The site on 50S ribosomal protein L7ae poses a problem of mixed chemistry: its largely helical surface sets flexible, positively charged side chains and polar amides among methionines, alanines and a phenylalanine. A binder, here a 118-residue nanobody, has to cover the nonpolar patches while leaving the polar groups with partners or access to water. All structures and outcomes below are computed, and no affinity has been measured.

Target sequence: MSSSGNSSPSKNSFLPPKSRRRMRMTNKALSNLGMAMRAGKVITGDETVLKAVRQGKARLVLVAADASDNTKKKYRDKCSSYGVPLAEAFTRDSLGQALGKEERVIVAITDSGFANMIRGQLSQNTEVEYID

Starting nanobody sequence: QVQLVESGGGLVQAGGSLRLSCVVSGSINSIYILGWYRQAPGKQRELVAAINSDGSTYYVDSVKGRFTISKDNAKKTVYLQMNSLKPEDTADYFCNLDQFLPKNTEVWGQGTQVTVSS

Structure prediction before any mutation:
């Protein structure tokens, strides 16, 4: 039984929800990942990233959030062993899009400036402020 | 359809300055990178400077301190201020727009020649 929908604006219609604010911060991080790629500061591919981690060239590793648990554990363990920061962020599709490529599971950022900026932007747990 | 039109190239003596402009016609997504690339004869095209939608910038080492990228959102224009020009800066300079989400698009301008004489 369908009914005609009535929507009335609420006082909360002007406040971004948590998911919208996280999507905006994720979009900034994605844009800066794209810039890092164009600057030649991104490596992708399983063996290439693992080699960069072992060689101390990786400053931040990103694993697609929609990767399997086994994949995420593999990179967590490797990055932890070598003291490389890791973030689980984006989807395989959006990672690939930022790089101008097809789907990507894993990327490494090799520049500390880009890595620090992107890591800060990916922080989903900004305990300081959500606009509610 | 998005188009990029560069201007401001020309002949300048070493030590001089030029300001390149790139006007974007059409719709720009909220997530983008605007960049200046250059290509000298016999060399590969290289990124010179970029600015993204949040205002973050990048410069290749050879131009740091001499070149400044900026944008004017209202005019949909990106600028490259080139100071202390050197003969090795001689190249075709290309504007590039790289847009993400919801769909990737990439657009190049036709280029503007910069020639720096000694």
């Amino acid at each position: 039984m369908s009914s005609s929908g009535n929507s009335s604006p609420s006082k909360n219609s002007f406040l971004p929800p948590k998911s919208r604010r996280r999507m905006r911060m994720t979009n900034k991080a994605l844009s800066n990942l794209g810039m890092a790629m164009r600057a030649g500061k991104v490596i992708t591919g399983d063996e290439t990233v693992l080699k960069a981690v072992r060689q101390g060239k990786a400053r931040l590793v990103l694993v697609a959030a929609d990767a399997s648990d086994n994949t995420k554990k593999k990179y967590r363990d490797k990055c932890s062993s070598y003291g490389v920061p890791l973030a689980e962020a984006f989807t395989r599709d959006s990672l690939g899009q930022a790089l101008g490529k097809e789907e990507r599971v894993i990327v490494a950022i090799t520049d500390s400036g880009f890595a620090n900026m992107i890591r800060g932007q990916l922080s989903q747990n900004t305990e300081v402020e959500y606009i509610d | 359809q998005v188009q990029l039109v560069e201007s401001g190239g020309g002949l300048v003596q070493a030590g001089g300055s030029l300001r390149l402009s790139c006007v974007v016609s059409g719709s720009i997504n909220s997530i983008y990178i605007l960049g200046w690339y250059r290509q000298a004869p016999g060399k590969q095209r290289e990124l010179v400077a970029a600015i993204n939608s949040d205002g973050s910038t990048y410069y290749v080492d050879s131009v740091k301190g001499r070149f400044t990228i900026s944008k004017d959102n209202a005019k949909k224009t990106v600028y490259l201020q080139m100071n202390s020009l050197k003969p090795e800066d001689t190249a075709d300079y290309f504007c590039n727009l790289d847009q993400f989400l919801p769909k990737n698009t990439e657009v190049w301008g036709q280029g503007t020649q910069v020639t720096v004489s000694s």

Numbering runs sequentially along each chain and follows no antibody scheme. Target residues are always identified as such; all others belong to the nanobody. Each trial alters the working design, the best so far, and is compared with it.

## Trial 1: position 100

The change p.Phe100His replaces a CDR3 ring that rests against target Ser31 and Ala98. Predicted affinity falls sharply. The variant cannot be placed reliably on the target, so no contacts are available to explain the loss.

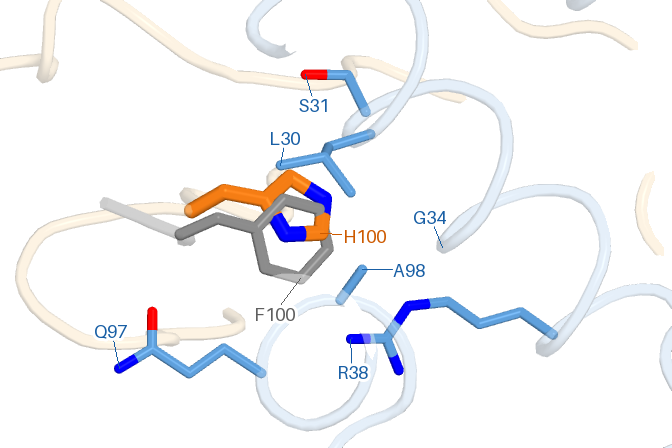
Position 100 in p.Phe100His, with the old side chain gray, the new one orange and target residues, including Ser31 and Ala98, blue. Dashes in these pictures mark polar contacts in a single prediction; the text follows the consensus of the predictions, so the two can differ.

## Trial 2: position 54

In CDR2, p.Asp54Phe exchanges an acid lying against target Lys28 for an aromatic ring. Predicted affinity is much higher, and the change enters the working design. Phe54 spans target Asn27, Lys28 and Ser31. This broader coverage of the helix probably outweighs the contacts lost between Tyr58 and target Met35 and between Asn104 and target Gln97.

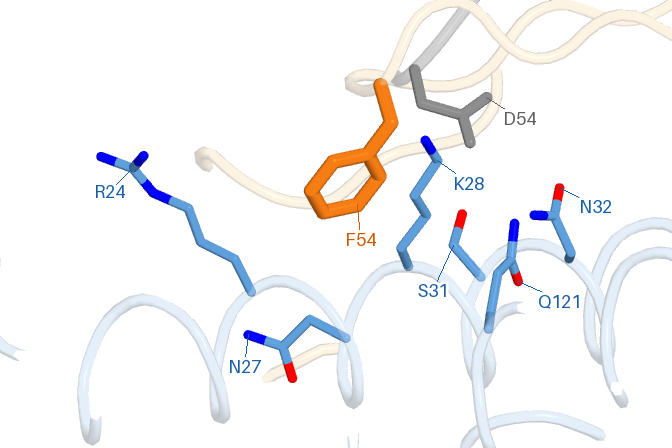
The change p.Asp54Phe beside target Asn27, Lys28 and Ser31.

## Trial 3: positions 32 and 101

Here p.Tyr32His alters a CDR1 residue that grazes target Ser31, and p.Leu101Gln a CDR3 residue packed against target Leu30. Predicted affinity is lower. His32 remains peripheral and Gln101 only brushes the target, although Asn104 regains a hydrogen bond to the backbone of target Gln97. Lost nonpolar packing may contribute, but neither change is tested alone.

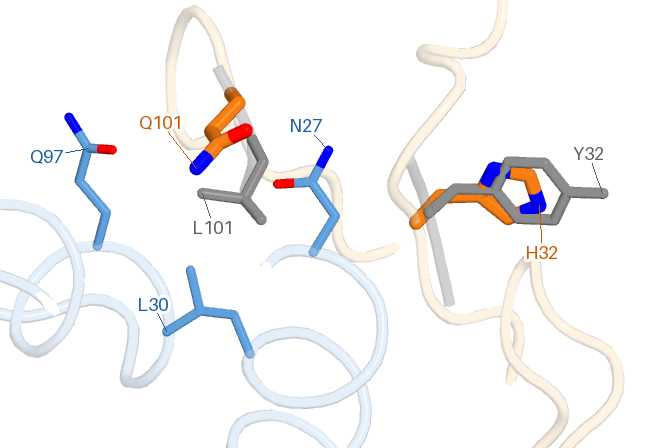
The changes p.Leu101Gln and p.Tyr32His with target Asn27, Leu30 and Gln97.

## Trial 4: positions 52 and 57

CDR2 receives p.Asn52Trp and p.Thr57Ser. Asn52 hydrogen-bonds to target Ser31 and Asn32 and leans on target Met35, which Thr57 scarcely reaches. Predicted affinity falls steeply, and no dependable binding arrangement emerges. Tryptophan may be too bulky for the asparagine's place, though a contribution from Ser57 cannot be excluded.

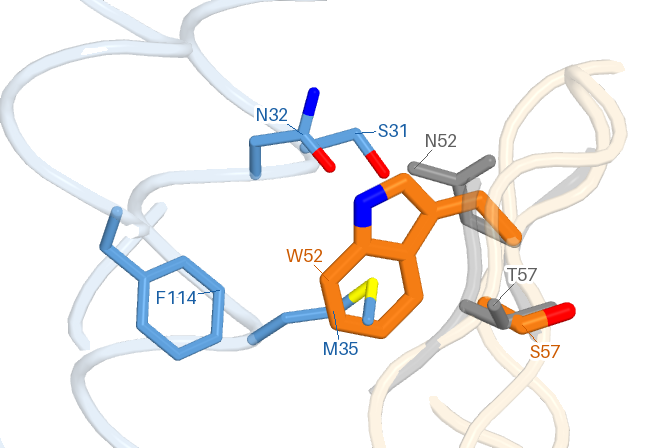
The p.Asn52Trp and p.Thr57Ser variant laid onto the earlier design's pose, near target Ser31, Asn32 and Met35.

## Trial 5: position 106

With p.Glu106Asp, a CDR3 acid that has no persistent target contact becomes one carbon shorter. Predicted affinity falls. Asp106 likewise finds no steady partner, while Leu101 leaves target Leu30 and the Pro102 backbone loses its hydrogen bond to target Gln97. An indirect effect on loop shape is plausible.

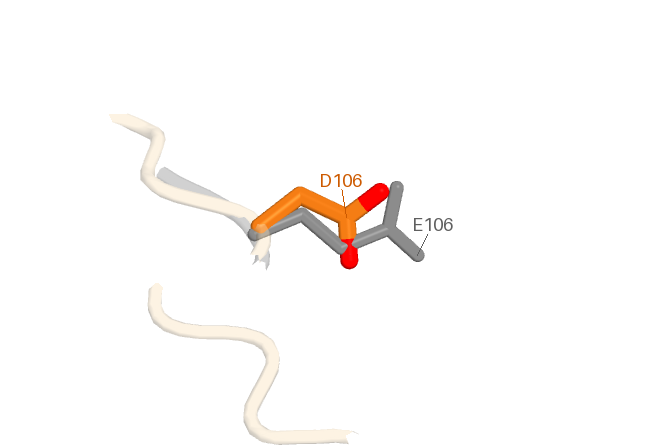
The change p.Glu106Asp, with no target residue near enough to draw.

## Trial 6: positions 33 and 98

This trial combines p.Ile33Val in CDR1 with p.Asp98Arg in CDR3. Ile33 covers target Gly34 and Met35, and Asp98 forms a salt bridge with target Arg38. Predicted affinity is far lower, with no reliable model of the complex. Repulsion between the two arginines could be responsible, as could reduced packing by the smaller valine.

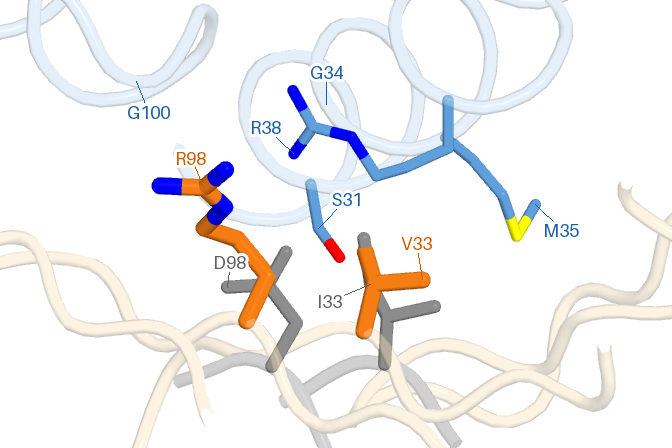
The changes p.Ile33Val and p.Asp98Arg with target Gly34, Met35 and Arg38.

## Trial 7: position 98

The change p.Asp98Phe removes the acid paired with target Arg38. Predicted affinity rises, and Phe98 is carried forward. The ring contacts target Arg38, Ala98 and Gly100, while Leu101 loses its packing against target Leu30. Arginine offers a flat head and an aliphatic stem as well as charge, and the wider packing apparently more than replaces the salt bridge.

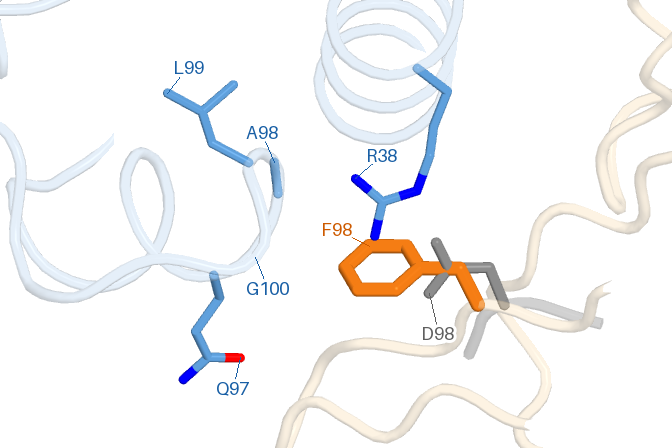
The change p.Asp98Phe among target Arg38, Ala98 and Gly100.

## Trial 8: position 54

An acid replaces the ring covering target Asn27, Lys28 and Ser31 in p.Phe54Glu. A large fall in predicted affinity follows. Glu54 retains only target Lys28, Ser56 loses its hydrogen bond to target Asn32, and Phe100 leaves target Gln97. Complementary charge seems a poor substitute for coverage here.

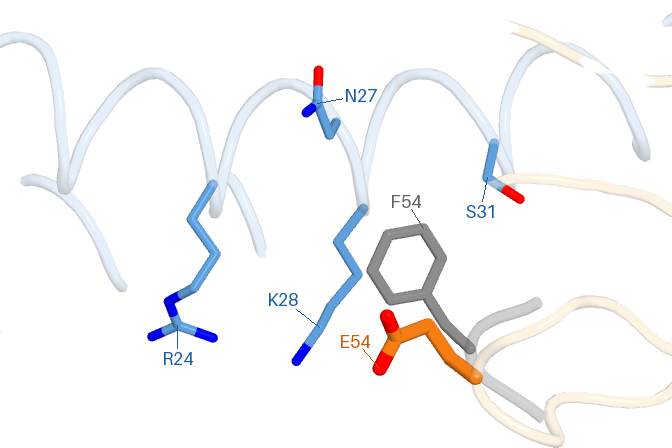
The change p.Phe54Glu near target Asn27, Lys28 and Ser31.

## Trial 9: positions 54 and 57

The changes p.Phe54Ile and p.Thr57Lys replace the same ring and a threonine at the fringe of target Met35. Predicted affinity is much lower. Ile54 reaches only target Lys28 and Lys57 stays marginal; gains elsewhere, including a salt bridge from Glu106 to target Arg38, do not compensate. Hydrophobicity alone may be insufficient at position 54, although the lysine could also matter.

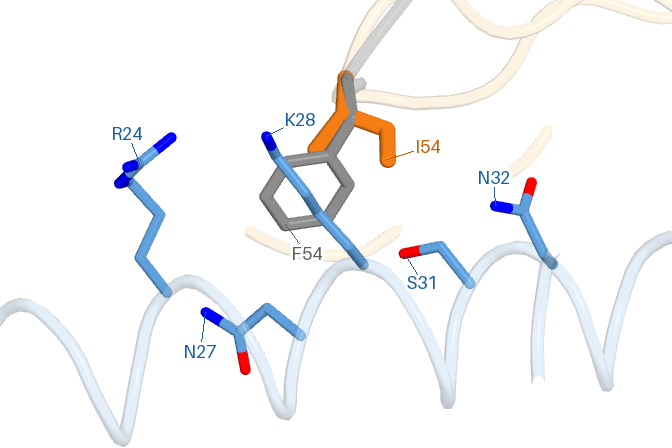
The change p.Phe54Ile alongside target Asn27, Lys28 and Ser31.

## Trial 10: position 98

In p.Phe98Leu, an aliphatic side chain replaces the ring touching target Arg38, Ala98 and Gly100. Predicted affinity falls markedly. Leu98 keeps only target Arg38, and Phe100 loses target Leu30 and Ser31, though Glu106 again pairs with target Arg38. Leucine probably lacks the reach and flat face needed to bridge these two target segments.

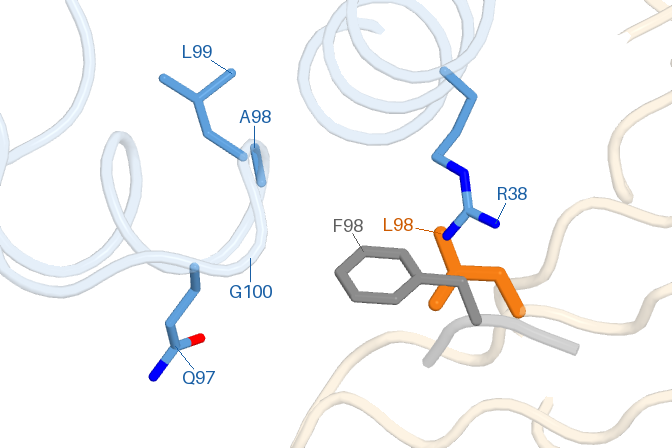
The change p.Phe98Leu with target Arg38, Ala98 and Gly100.

## Trial 11: position 54

The change p.Phe54Tyr adds a hydroxyl to the ring lying over target Asn27, Lys28 and Ser31. Predicted affinity is essentially unchanged, and the working design keeps phenylalanine. Tyrosine makes the same contacts, suggesting that the shared ring does the work.

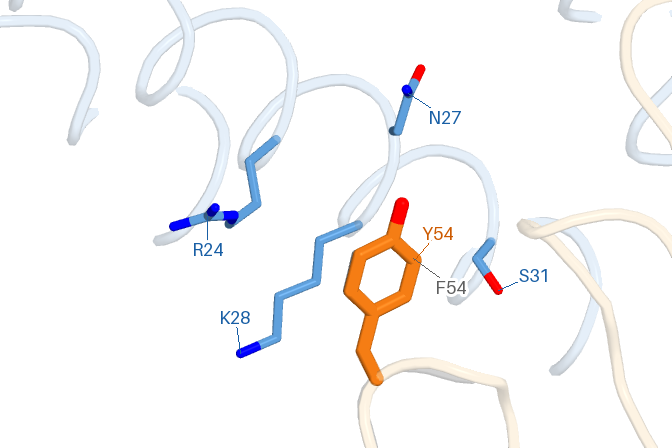
The change p.Phe54Tyr beside target Asn27, Lys28 and Ser31.

## Trial 12: positions 33 and 52

Here p.Ile33Val trims the side chain over target Gly34 and Met35, while p.Asn52Gln lengthens the amide hydrogen-bonded to target Ser31 and Asn32. The pair gives far lower predicted affinity. Val33 keeps only target Met35, and Gln52 touches target Asn32 and Met35 without the former hydrogen bonds. Phe54 and Phe98 also lose some packing. Side-chain length appears important at one or both altered positions.

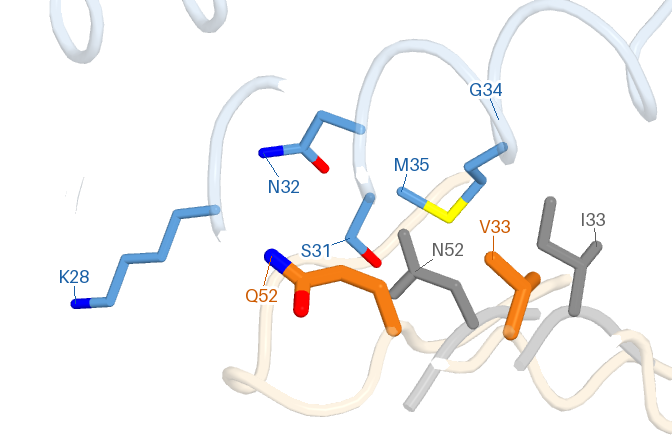
The changes p.Asn52Gln and p.Ile33Val with target Ser31, Asn32, Gly34 and Met35.

## Trial 13: position 58

The change p.Tyr58Gly deletes a CDR2 side chain seated against target Ala39 and Phe114. Predicted affinity falls substantially. Glycine makes only glancing contact, and new packing between Ala50 and target Met35 does not offset the loss. The uncovered nonpolar patch is a likely cause, perhaps together with a more flexible backbone.

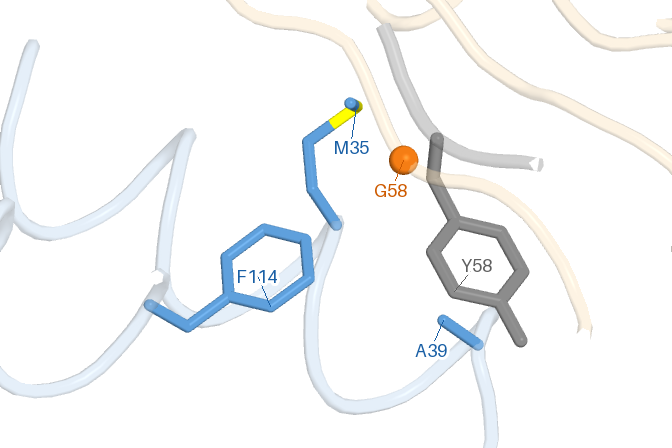
The change p.Tyr58Gly near target Met35, Ala39 and Phe114.

## Trial 14: position 54

With p.Phe54Ala, the side chain across target Asn27, Lys28 and Ser31 shrinks to a methyl group. Predicted affinity is much lower. Ala54 touches only target Lys28 and contacts elsewhere persist, which points to the ring's own packing as the missing contribution.

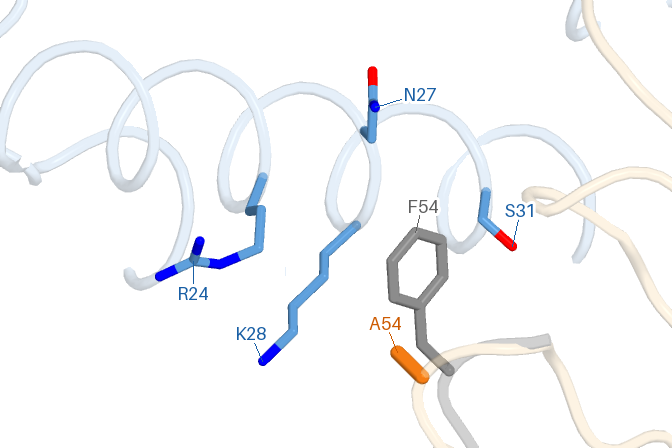
The change p.Phe54Ala with target Asn27, Lys28 and Ser31.

## Trial 15: positions 56 and 100

This trial joins p.Ser56Asp in CDR2 with p.Phe100Asn in CDR3. Ser56 hydrogen-bonds to target Asn32, and Phe100 contacts target Leu30, Ser31, Gln97 and Ala98. Predicted affinity rises, and both changes join the working design. Asp56 preserves the hydrogen bond and adds packing against target Asn32 and Met117, whereas Asn100 retains only target Ala98. An acid may suit this basic neighborhood, but the gain cannot be assigned to either change. In this setting, position 100 evidently needs no ring.

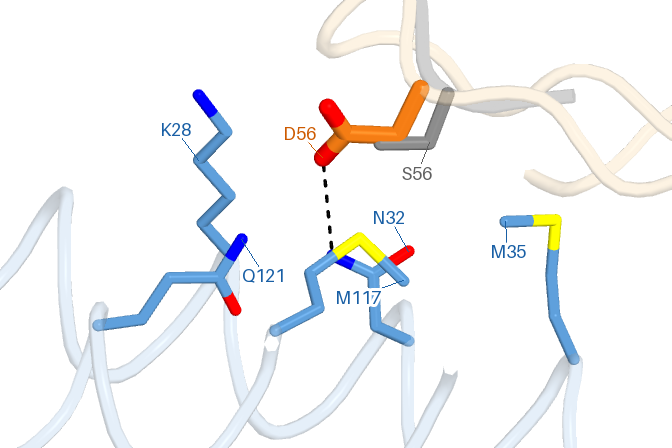
The change p.Ser56Asp near target Lys28, Asn32 and Met117.

## Trial 16: positions 31 and 56

The change p.Ile31Phe enlarges a CDR1 residue touching target Asn27, and p.Asp56Arg reverses the charge beside target Asn32 and Met117. Predicted affinity falls sharply. Phe31 still meets target Asn27, but Arg56 keeps only target Met117, and Phe54 loses a contact that it makes with target Arg24 in the working design. The lost hydrogen bond and added positive charge are plausible causes, though the bulkier Phe31 may contribute.

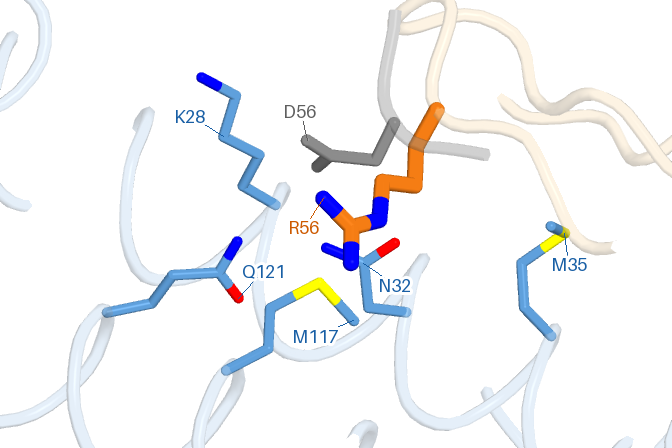
The change p.Asp56Arg with target Lys28, Asn32 and Met117.

## Trial 17: positions 54 and 100

Here p.Phe54His replaces the ring spanning target Arg24, Asn27, Lys28 and Ser31, and p.Asn100Ser shortens the residue against target Ala98. Predicted affinity is far lower. His54 holds only target Lys28, Ser100 merely skims target Gln97, and Ile31 parts from target Asn27. Histidine's smaller, more polar ring may cover the helix poorly, but its effect is not isolated.

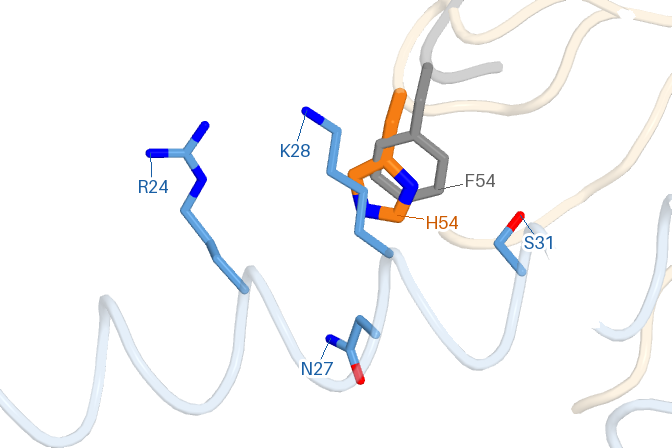
The change p.Phe54His beside target Arg24, Asn27, Lys28 and Ser31.

## Trial 18: positions 52 and 54

The changes p.Asn52Ser and p.Phe54Leu replace the amide bonded to target Ser31 and Asn32 and the ring over target Arg24, Asn27, Lys28 and Ser31. Predicted affinity falls by a wide margin. Ser52 hardly reaches the target, Leu54 contacts only target Lys28, and Ile31 and Asn100 lose their packing. Lost hydrogen bonds and reduced helix coverage could both contribute.

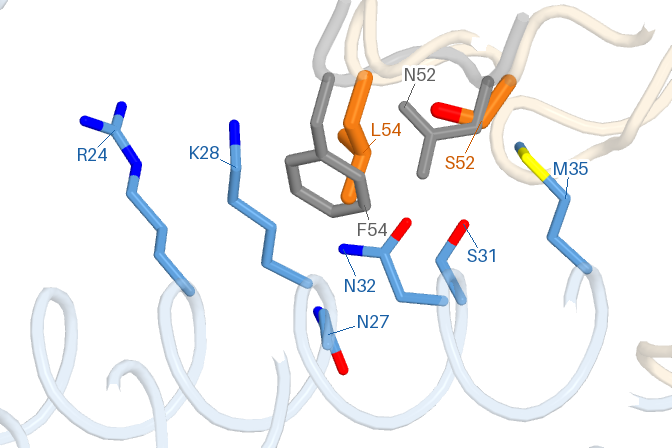
The changes p.Phe54Leu and p.Asn52Ser with target Lys28, Ser31, Asn32 and Met35.

## The resulting design

The best design is that of trial 15, carrying p.Asp54Phe, p.Ser56Asp, p.Asp98Phe and p.Phe100Asn. Its predicted affinity is much higher than that of the starting nanobody, and its interface is modelled with confidence.

Final nanobody sequence: QVQLVESGGGLVQAGGSLRLSCVVSGSINSIYILGWYRQAPGKQRELVAAINSFGDTYYVDSVKGRFTISKDNAKKTVYLQMNSLKPEDTADYFCNLFQNLPKNTEVWGQGTQVTVSS

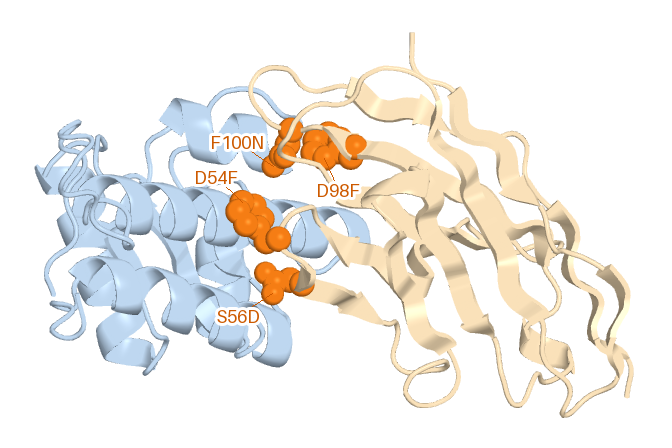
The whole final complex, with the target pale blue, the nanobody pale orange and side chains that differ from the start as orange spheres.

The predictions favor broad aromatic side chains at three positions: phenylalanine or tyrosine at 54, along the helix around target Lys28; phenylalanine at 98, against target Arg38 and Gly100; and tyrosine at 58, over target Ala39 and Phe114. Alongside these rings, they favor Asn52 hydrogen-bonded to target Ser31 and Asn32, Ile33 over target Gly34 and Met35, and Asp56 beside target Asn32 in combination with Asn100, although this evidence comes from paired changes. Framework Leu47 also contacts target Arg38 and Ala39 but is never varied.

The predictions disfavor acids or aliphatic side chains in place of the rings at 54 and 98, glycine at 58, histidine at 100 and a shorter acid at 106. Variants with arginine at 56 or 98, histidine at 54 or glutamine at 101 also fare worse, each in company with a second change. Near target Lys28 and Arg38, ring packing is predicted to serve a binder better than an opposing charge.